Mutating a minibinder against a fungal CoA-binding domain protein

The target is a CoA-binding domain-containing protein from Sordariomycetes, and the sequence used may be a single domain of it. Its site combines a hydrophobic patch, formed by helices, loops and a strand, with charged residues around the edges.

Target sequence: MSTEAAARIFFSSPLFAVVGASSNPAKFGHKIFAWYHAQSISATPVNPTAATVTALGQEHAAVPNLSALPRPKETSVSIITPPAAMLKVLKEARELGIPAVWLQPGSFDDAVIAYAREEGAFNAVVAGDGGRGHEGWCVLVDGERALKAAGKLGEPDRGLERANEQPGTKLASQ

Starting design, a helical minibinder of 70 residues: DFFEIFFKANIEDLEEYEVRFFLSMLFRKYPKSGRDLYEFFKKMLKKTTNPKIKKLIRKFIKKVEKLLRQ

Folding the sequences together gives this model.
Amino acid sequence: MSTEAAARIFFSSPLFAVVGASSNPAKFGHKIFAWYHAQSISATPVNPTAATVTALGQEHAAVPNLSALPRPKETSVSIITPPAAMLKVLKEARELGIPAVWLQPGSFDDAVIAYAREEGAFNAVVAGDGGRGHEGWCVLVDGERALKAAGKLGEPDRGLERANEQPGTKLASQ
Amino acid sequence: DFFEIFFKANIEDLEEYEVRFFLSMLFRKYPKSGRDLYEFFKKMLKKTTNPKIKKLIRKFIKKVEKLLRQ
């Protein structure tokens, strides 16, 4: 599966969450969380210590971990964490049936990618393959292109239920 | 707009994985020449005191050197 196909599947979910979301505007976890809301995509912030995460002048209720998500099997998850924490997050995501994950650059290594790409673990994994040194895709850089490919760019909070392509690409599950 | 987000970041306030994110995205999307990127990383290396961050910046300098040879 190409990275483009994985990104389209990622944005096909009706719900989104950001692991590593932060209210601190200096942190990339904040910038990534804010990006979702700037695109009119409601994303649940996942933060083990904060009850809320503020972005774009709005306060959003946070959940402490993925098991607290209301509909994990319908939620695509963007992850920015230290690499030491990434494997635990991925194991939780897999156990809960989270269909797609986007591993932000800096948060993964080869072992993490190998785990995430085990057969049957996820319907889509966005990680690696982006950039001249395989640094990976980032929602801040590639997210608008991915939304456009999924037919979602510039649309009000409709979720990603409609893509410009036929529902469910032939190379990926719907 | 993309680079405004990254150039406003103060790397001294970032953890190692966040610095890796920052360097990775610069390496991927730097709008100027690879020579200019090399010089940017060299300047960052001179200003950075944390040994772990220095090691990481040196790794990206080597990536740029490989790119410039090709």

All structures and binding effects described here, however reasonable they look, are computed predictions and have not been measured.

At the start, binder helix 2 supplies most of the interface. Its Y17, F21, F22 and M25 cover a target surface that includes F28, I80, P82, P105 and V141. Binder E18 forms a salt bridge with target K27, and binder R28 forms another with target D142. Helix 1 adds contacts through F2, I5 and F6. Each variant is made from, and compared with, the working design, meaning the best one so far.

1. I11V/L14Y/F22L is predicted to improve binding. In the binder loop before helix 2, L14 only grazes target A26 and F28, whereas Y14 lies against F28 and hydrogen-bonds to the A26 backbone. Binder position 22 keeps its contact with target F28, and position 11 has no stable contact either way. The tyrosine, offering both a ring and a hydroxyl, is a plausible source of the gain, though it is not tested alone. This variant becomes the working design.

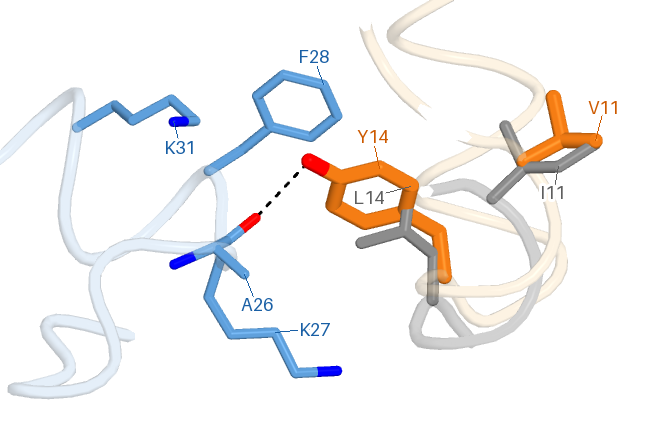
L14Y and I11V near target A26, K27, F28 and K31, with old side chains in gray, new ones in orange and target residues in blue. Here and below, any dashes link polar atoms that lie close in one sampled model; a bond that most other predictions lack is treated as absent in the text.

2. R20H leaves predicted binding about the same. Either side chain at this helix 2 position rests against target G106. Binder S24 and F60 pick up contacts with target E135, to no evident benefit, and the working design keeps R20.

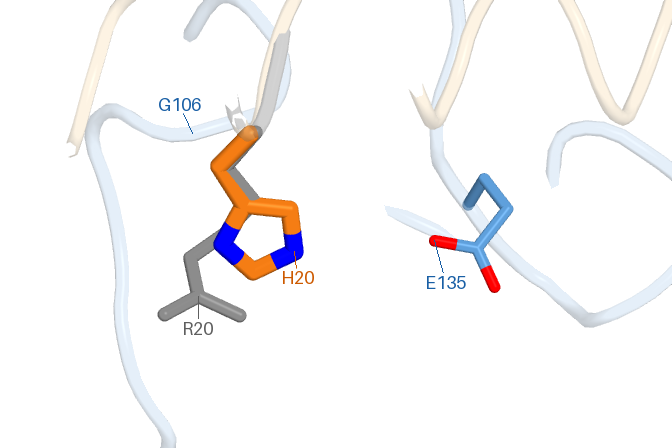
R20H beside target G106 and E135.

3. F2M/R28I/K63E is predicted to impair binding. Binder I28 reaches target G130 and G136 but cannot replace the arginine's salt bridge to D142 or its hydrogen bond to the G136 backbone. In helix 4, K63E removes a salt bridge to target E135. The pose shifts, binder M2 adds a contact with target L140, and binder K29 pairs with target D142. These gains apparently do not make up for the lost charge pairs, and the variant is dropped.

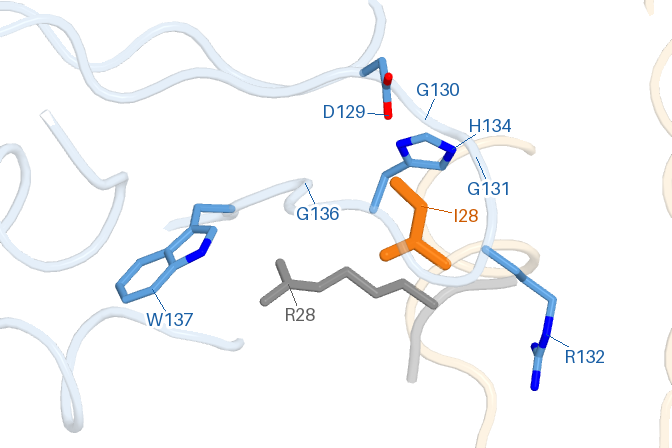
R28I with target G130, R132, G136 and W137.

4. For F6A/E18H/F60Y, the prediction is impaired binding. The binder cannot be placed reliably, so only the old contacts offer clues. F6A removes a ring that meets target F28 and V141, and E18H removes the negative partner of target K27, while binder F60 has no stable contact to lose. Either of the first two could be responsible, and none is kept.

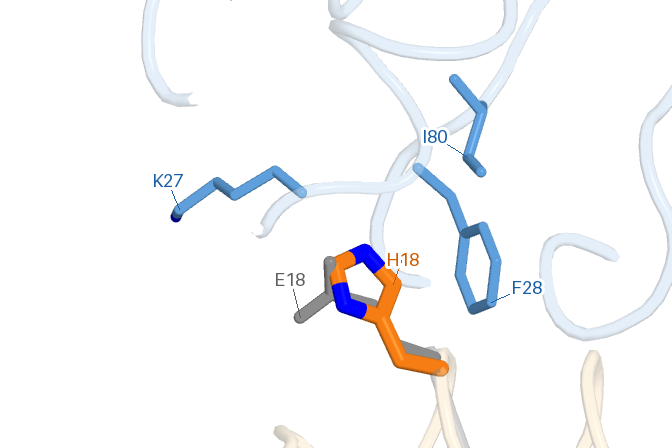
E18H near target K27, F28 and I80.

5. S33E is predicted to improve binding. Neither serine nor glutamate in this binder loop makes a lasting contact with the target. The pose shifts, bringing binder F21 to target L140 and binder S24 to target P105, while binder F6, Y17 and M25 lose touch with target F28, I80 and P105, respectively. These contacts do not clearly explain the gain. E33 joins the working design.

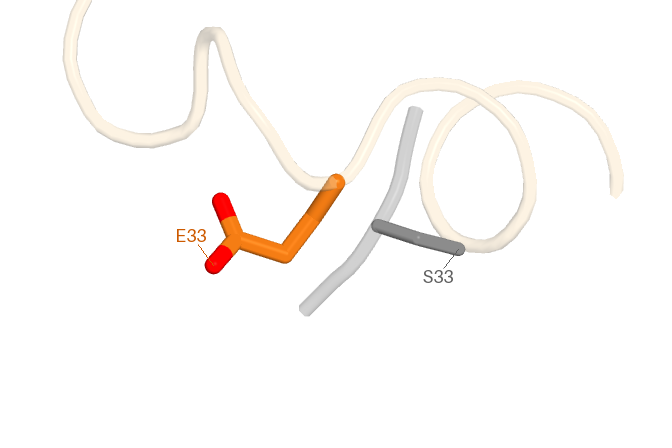
S33E, with the old binder laid onto the new pose and no target residue near enough to draw.

6. E15I/L22T/R28Y is predicted to impair binding severely, and no reliable pose emerges. In the working design, loop residue E15 only brushes target P82, L22 meets target F28, and R28 pairs with target D142 while lying along G136, W137 and V141. Losing that charge and putting a small polar threonine beside the target's aromatic ring are both plausible costs. The variant is discarded.

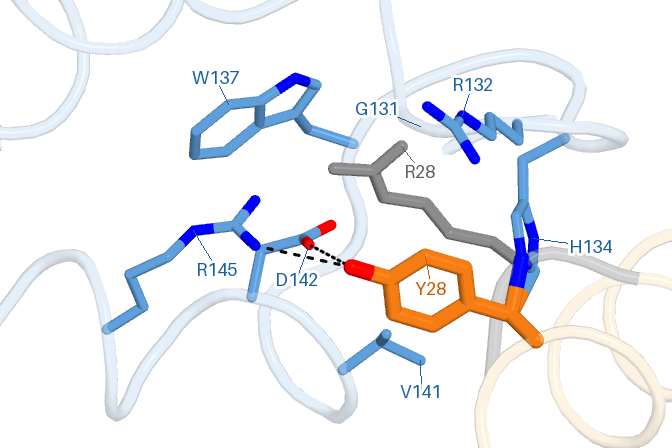
R28Y among target W137, V141, D142 and R145.

7. E18I/R28Q is also expected to impair binding sharply. Its placement is uncertain, but neither new side chain carries the charge needed for the salt bridges to target K27 and D142. This suggests that charge pairs near opposite ends of binder helix 2 help hold it in register, although their shares cannot be separated. The working design stands.

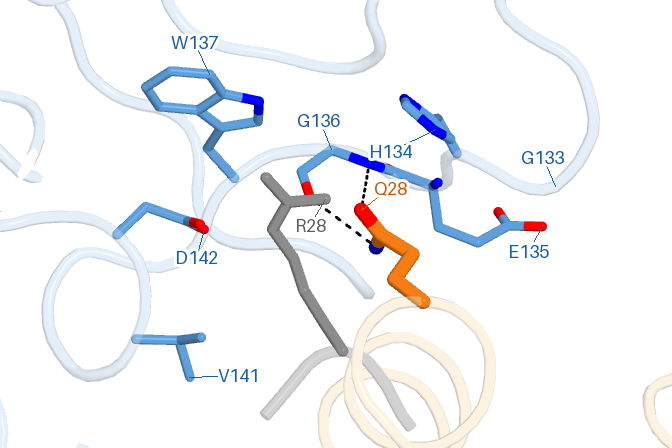
R28Q near target G136, W137, V141 and D142.

8. With Y17P/R20Q/T48S, predicted binding is greatly impaired, and the complex cannot be modelled with confidence. Binder Y17 normally covers target T81 and P82, R20 meets target G106, and loop residue T48 has no stable contact. Proline removes the aromatic surface and might also alter the start of helix 2, making it the likeliest suspect. All three mutations are set aside.

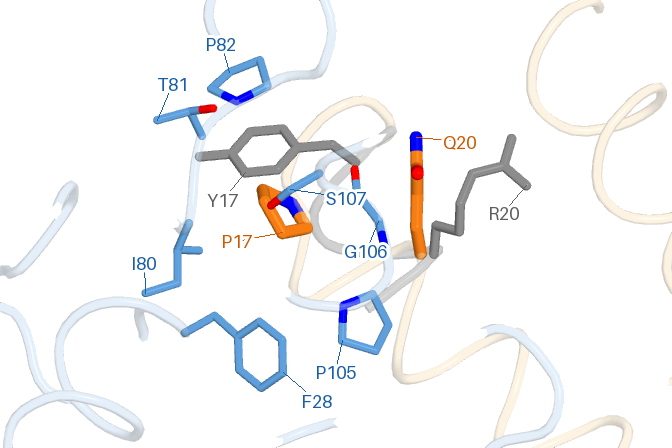
Y17P and R20Q with target I80, T81, P82 and G106.

9. F7Q/F21Y makes no appreciable difference to predicted binding. Binder Y21 occupies the same target pocket as F21, lined by F28, I32, I80, Q104, P105, C138 and L140, and adds a hydrogen bond to Q104. Position 7 in helix 1 stays out of the interface. The new bond may simply repay the cost of burying a hydroxyl. The variant is not adopted.

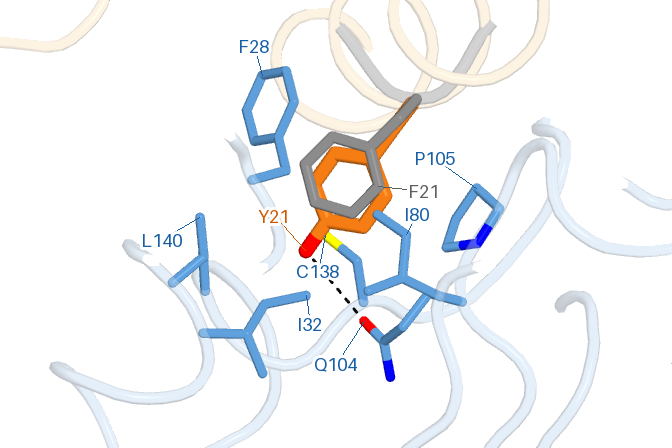
F21Y among target F28, I32, I80, Q104, P105, C138 and L140.

10. F7E/F21L/S24A is predicted to improve binding. Of the phenylalanine's partners, the smaller L21 keeps only target F28 and P105. Binder A24 meets target P105 and E135 as serine did, and E7 makes no stable contact. Meanwhile binder F6 gains target F28 and K31, and binder M25 also gains F28, though E18 slips off that ring. A smaller residue at 21 may let its neighbours settle, and alanine favors a helix, but neither effect is isolated. All three mutations are carried forward.

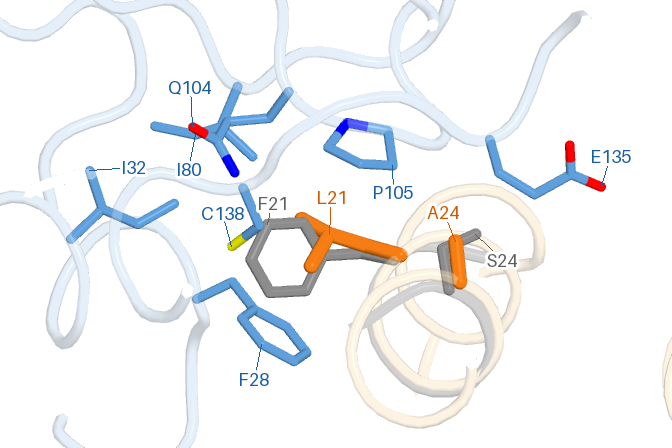
F21L and S24A with target F28, Q104, P105 and E135.

11. R20H/D36E/F60Y is predicted to leave binding essentially unchanged. The contacts are likewise unchanged: binder position 20 stays against target G106, position 60 stays against target E135, and position 36 in helix 3 has no steady partner. The working design remains as it is.

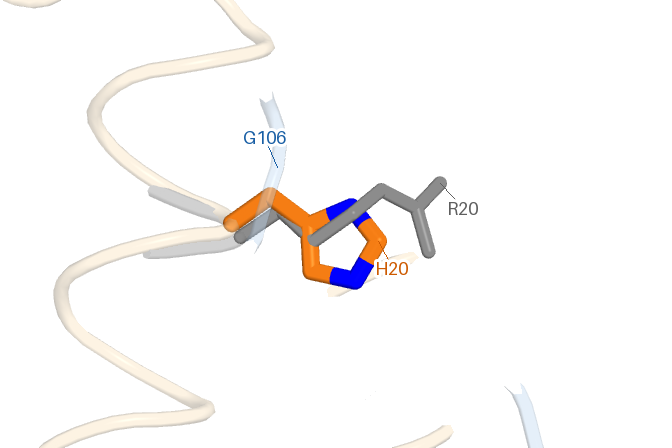
R20H next to target G106.

12. R28L/F60W is predicted to impair binding. Binder L28 still touches target W137 but gives up the salt bridge to D142, and binder W60 loses the contact F60 makes with target E135. Leucine does remove a positive charge from the vicinity of target R145, yet that relief appears too small to offset the losses. Neither mutation is retained.

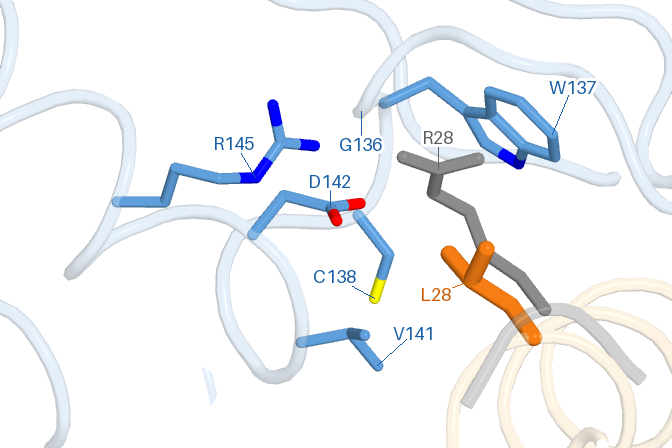
R28L near target W137, V141, D142 and R145.

13. I5D/Y17V/L22M is predicted to impair binding greatly. Binder Y17 spans target T81, P82 and G106, while the shorter V17 reaches only P82. Binder D5 loses the isoleucine's faint contact with target K31, and M22 stays on target F28. Elsewhere, binder E18 trades its salt bridge with target K27 for simple contact and a hydrogen bond to the F28 backbone. Reduced coverage at 17 and the broken charge pair may both contribute. The variant is rejected.

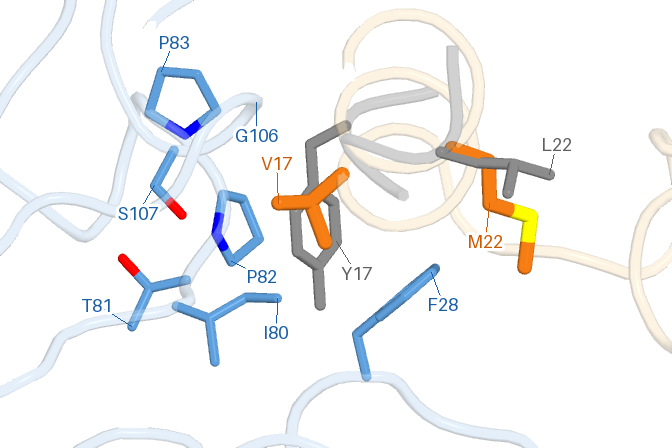
Y17V and L22M with target F28, T81, P82 and G106.

14. L21F/P31R is expected to impair binding. The restored F21 again reaches target I32, I80, Q104, C138 and L140, but binder M25 loses target F28. In the loop after helix 2, R31 only skims target H134. Together with variant 10, this suggests that filling the pocket more fully is no advantage, although losing the loop proline could also be the cause. The working design keeps L21 and P31.

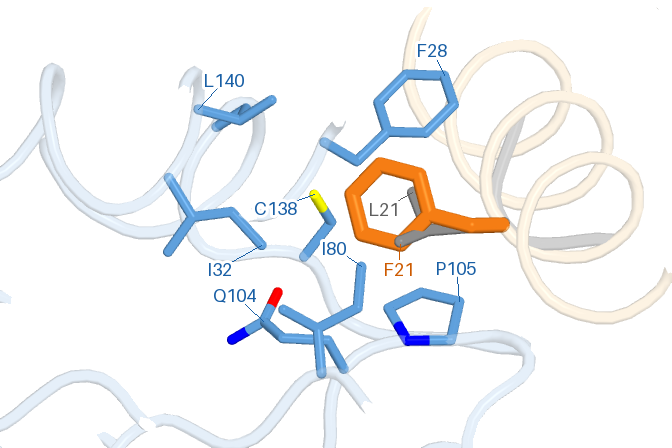
L21F among target F28, I32, I80, P105, C138 and L140.

15. L22R/R28Q is predicted to impair binding heavily and yields no trustworthy pose. L22R puts a charge where leucine makes a hydrophobic contact with target F28, and R28Q again removes the positive partner of target D142. Either change could account for the result, and both are discarded.

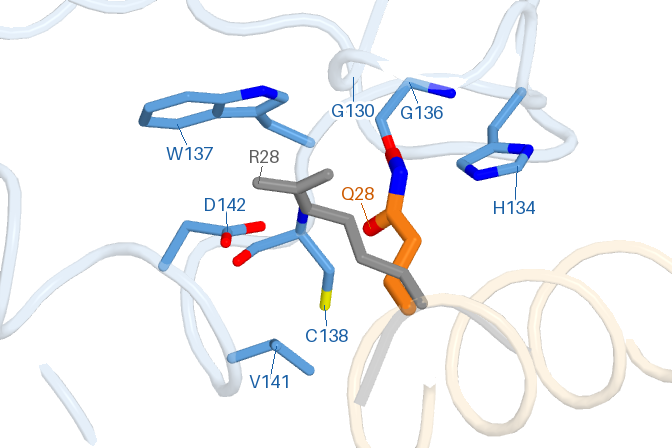
R28Q beside target G136, W137, C138 and D142.

16. For E15Y/L22F/A24G, binding is predicted to be much impaired, with the binder's position unresolved. Before mutation, binder E15 lightly touches target P82, L22 meets target F28, and A24 sits against target P105 and E135. Glycine removes a contacting methyl group and may loosen helix 2. Phenylalanine at 22 is accommodated in the starting design, so it seems a less likely sole cause. Nothing is carried forward.

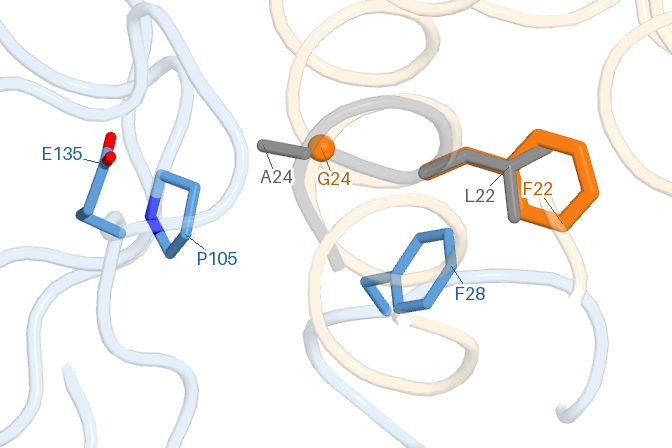
A24G and L22F with target F28, P105 and E135.

17. R20H/I53K is predicted to improve binding. Binder H20 keeps the contact with target G106 and now hydrogen-bonds to target E135, a bond it lacks in variants 2 and 11. Position 53 in helix 4 has no stable target contact before or after. Since those earlier R20H variants are neutral, histidine alone is not a sufficient explanation, and K53 may act indirectly through the binder's fold or charge. The pair enters the working design.

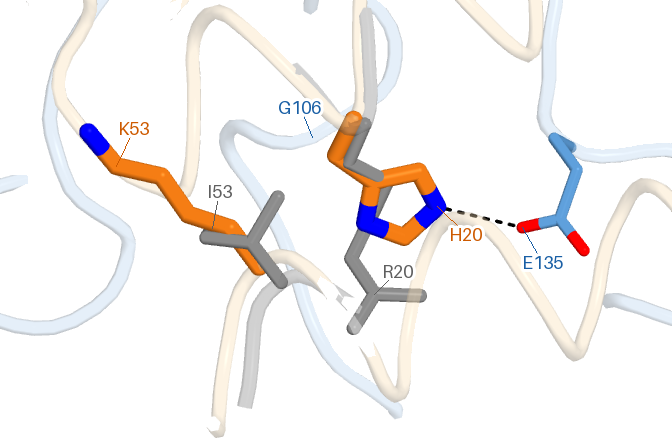
R20H and I53K, shown with target G106 and E135.

18. F6L is predicted to impair binding. In helix 1, F6 lies against target F28 and K31, whereas L6 holds no steady contact, and binder F2 also loses target L140. This single mutation points to a need for the reach or flat face of the aromatic ring. F6 stays.

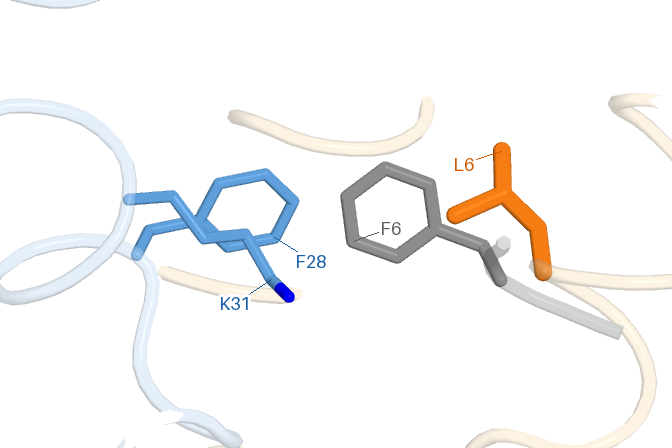
F6L near target F28 and K31.

The best design overall is variant 17, which carries F7E/I11V/L14Y/R20H/F21L/F22L/S24A/S33E/I53K. It is predicted to bind far better than the starting design, and its interface is modelled with confidence.

Final sequence: DFFEIFEKANVEDYEEYEVHLLLAMLFRKYPKEGRDLYEFFKKMLKKTTNPKKKKLIRKFIKKVEKLLRQ

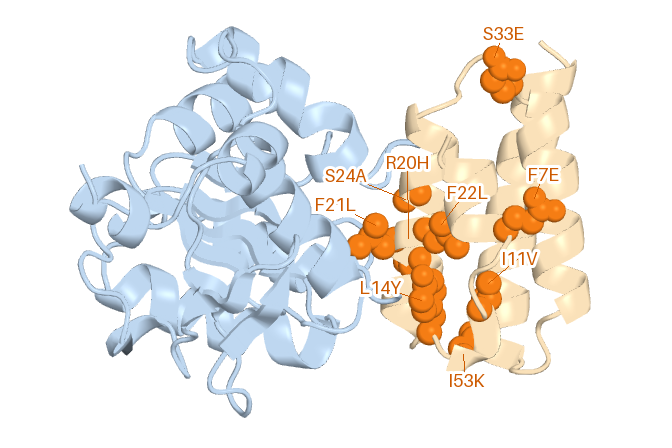
The whole final complex, with the target in pale blue, the binder in pale orange and side chains that differ from the start as orange spheres.

Against this target, the predictions favor a hydrophobic cluster around target F28. The binder supplies an aromatic ring at 6, a tyrosine at 14 that also bonds to the target A26 backbone, leucines at 21 and 22, and methionine at 25. Nearby, they favor a tyrosine at binder position 17 over target I80, T81 and P82, and a small, helix-forming alanine at 24 against target P105. Most of these preferences are inferred from combined mutations, and only F6 is tested alone.

Around that cluster, the favored design matches the target's charges, with binder E18 facing target K27 and binder R28 facing target D142. Target E135 takes a hydrogen bond from binder H20 and salt bridges from binder K59 and K63. Outside the interface, glutamate is preferred to serine at binder position 33 for reasons the contacts leave open. The predictions argue against neutralizing binder positions 18 or 28, shrinking the rings at 6 or 17, placing polar or charged residues at 22, and introducing proline or glycine into helix 2. They give no reason to prefer a larger residue at 21 merely because it touches more of the target.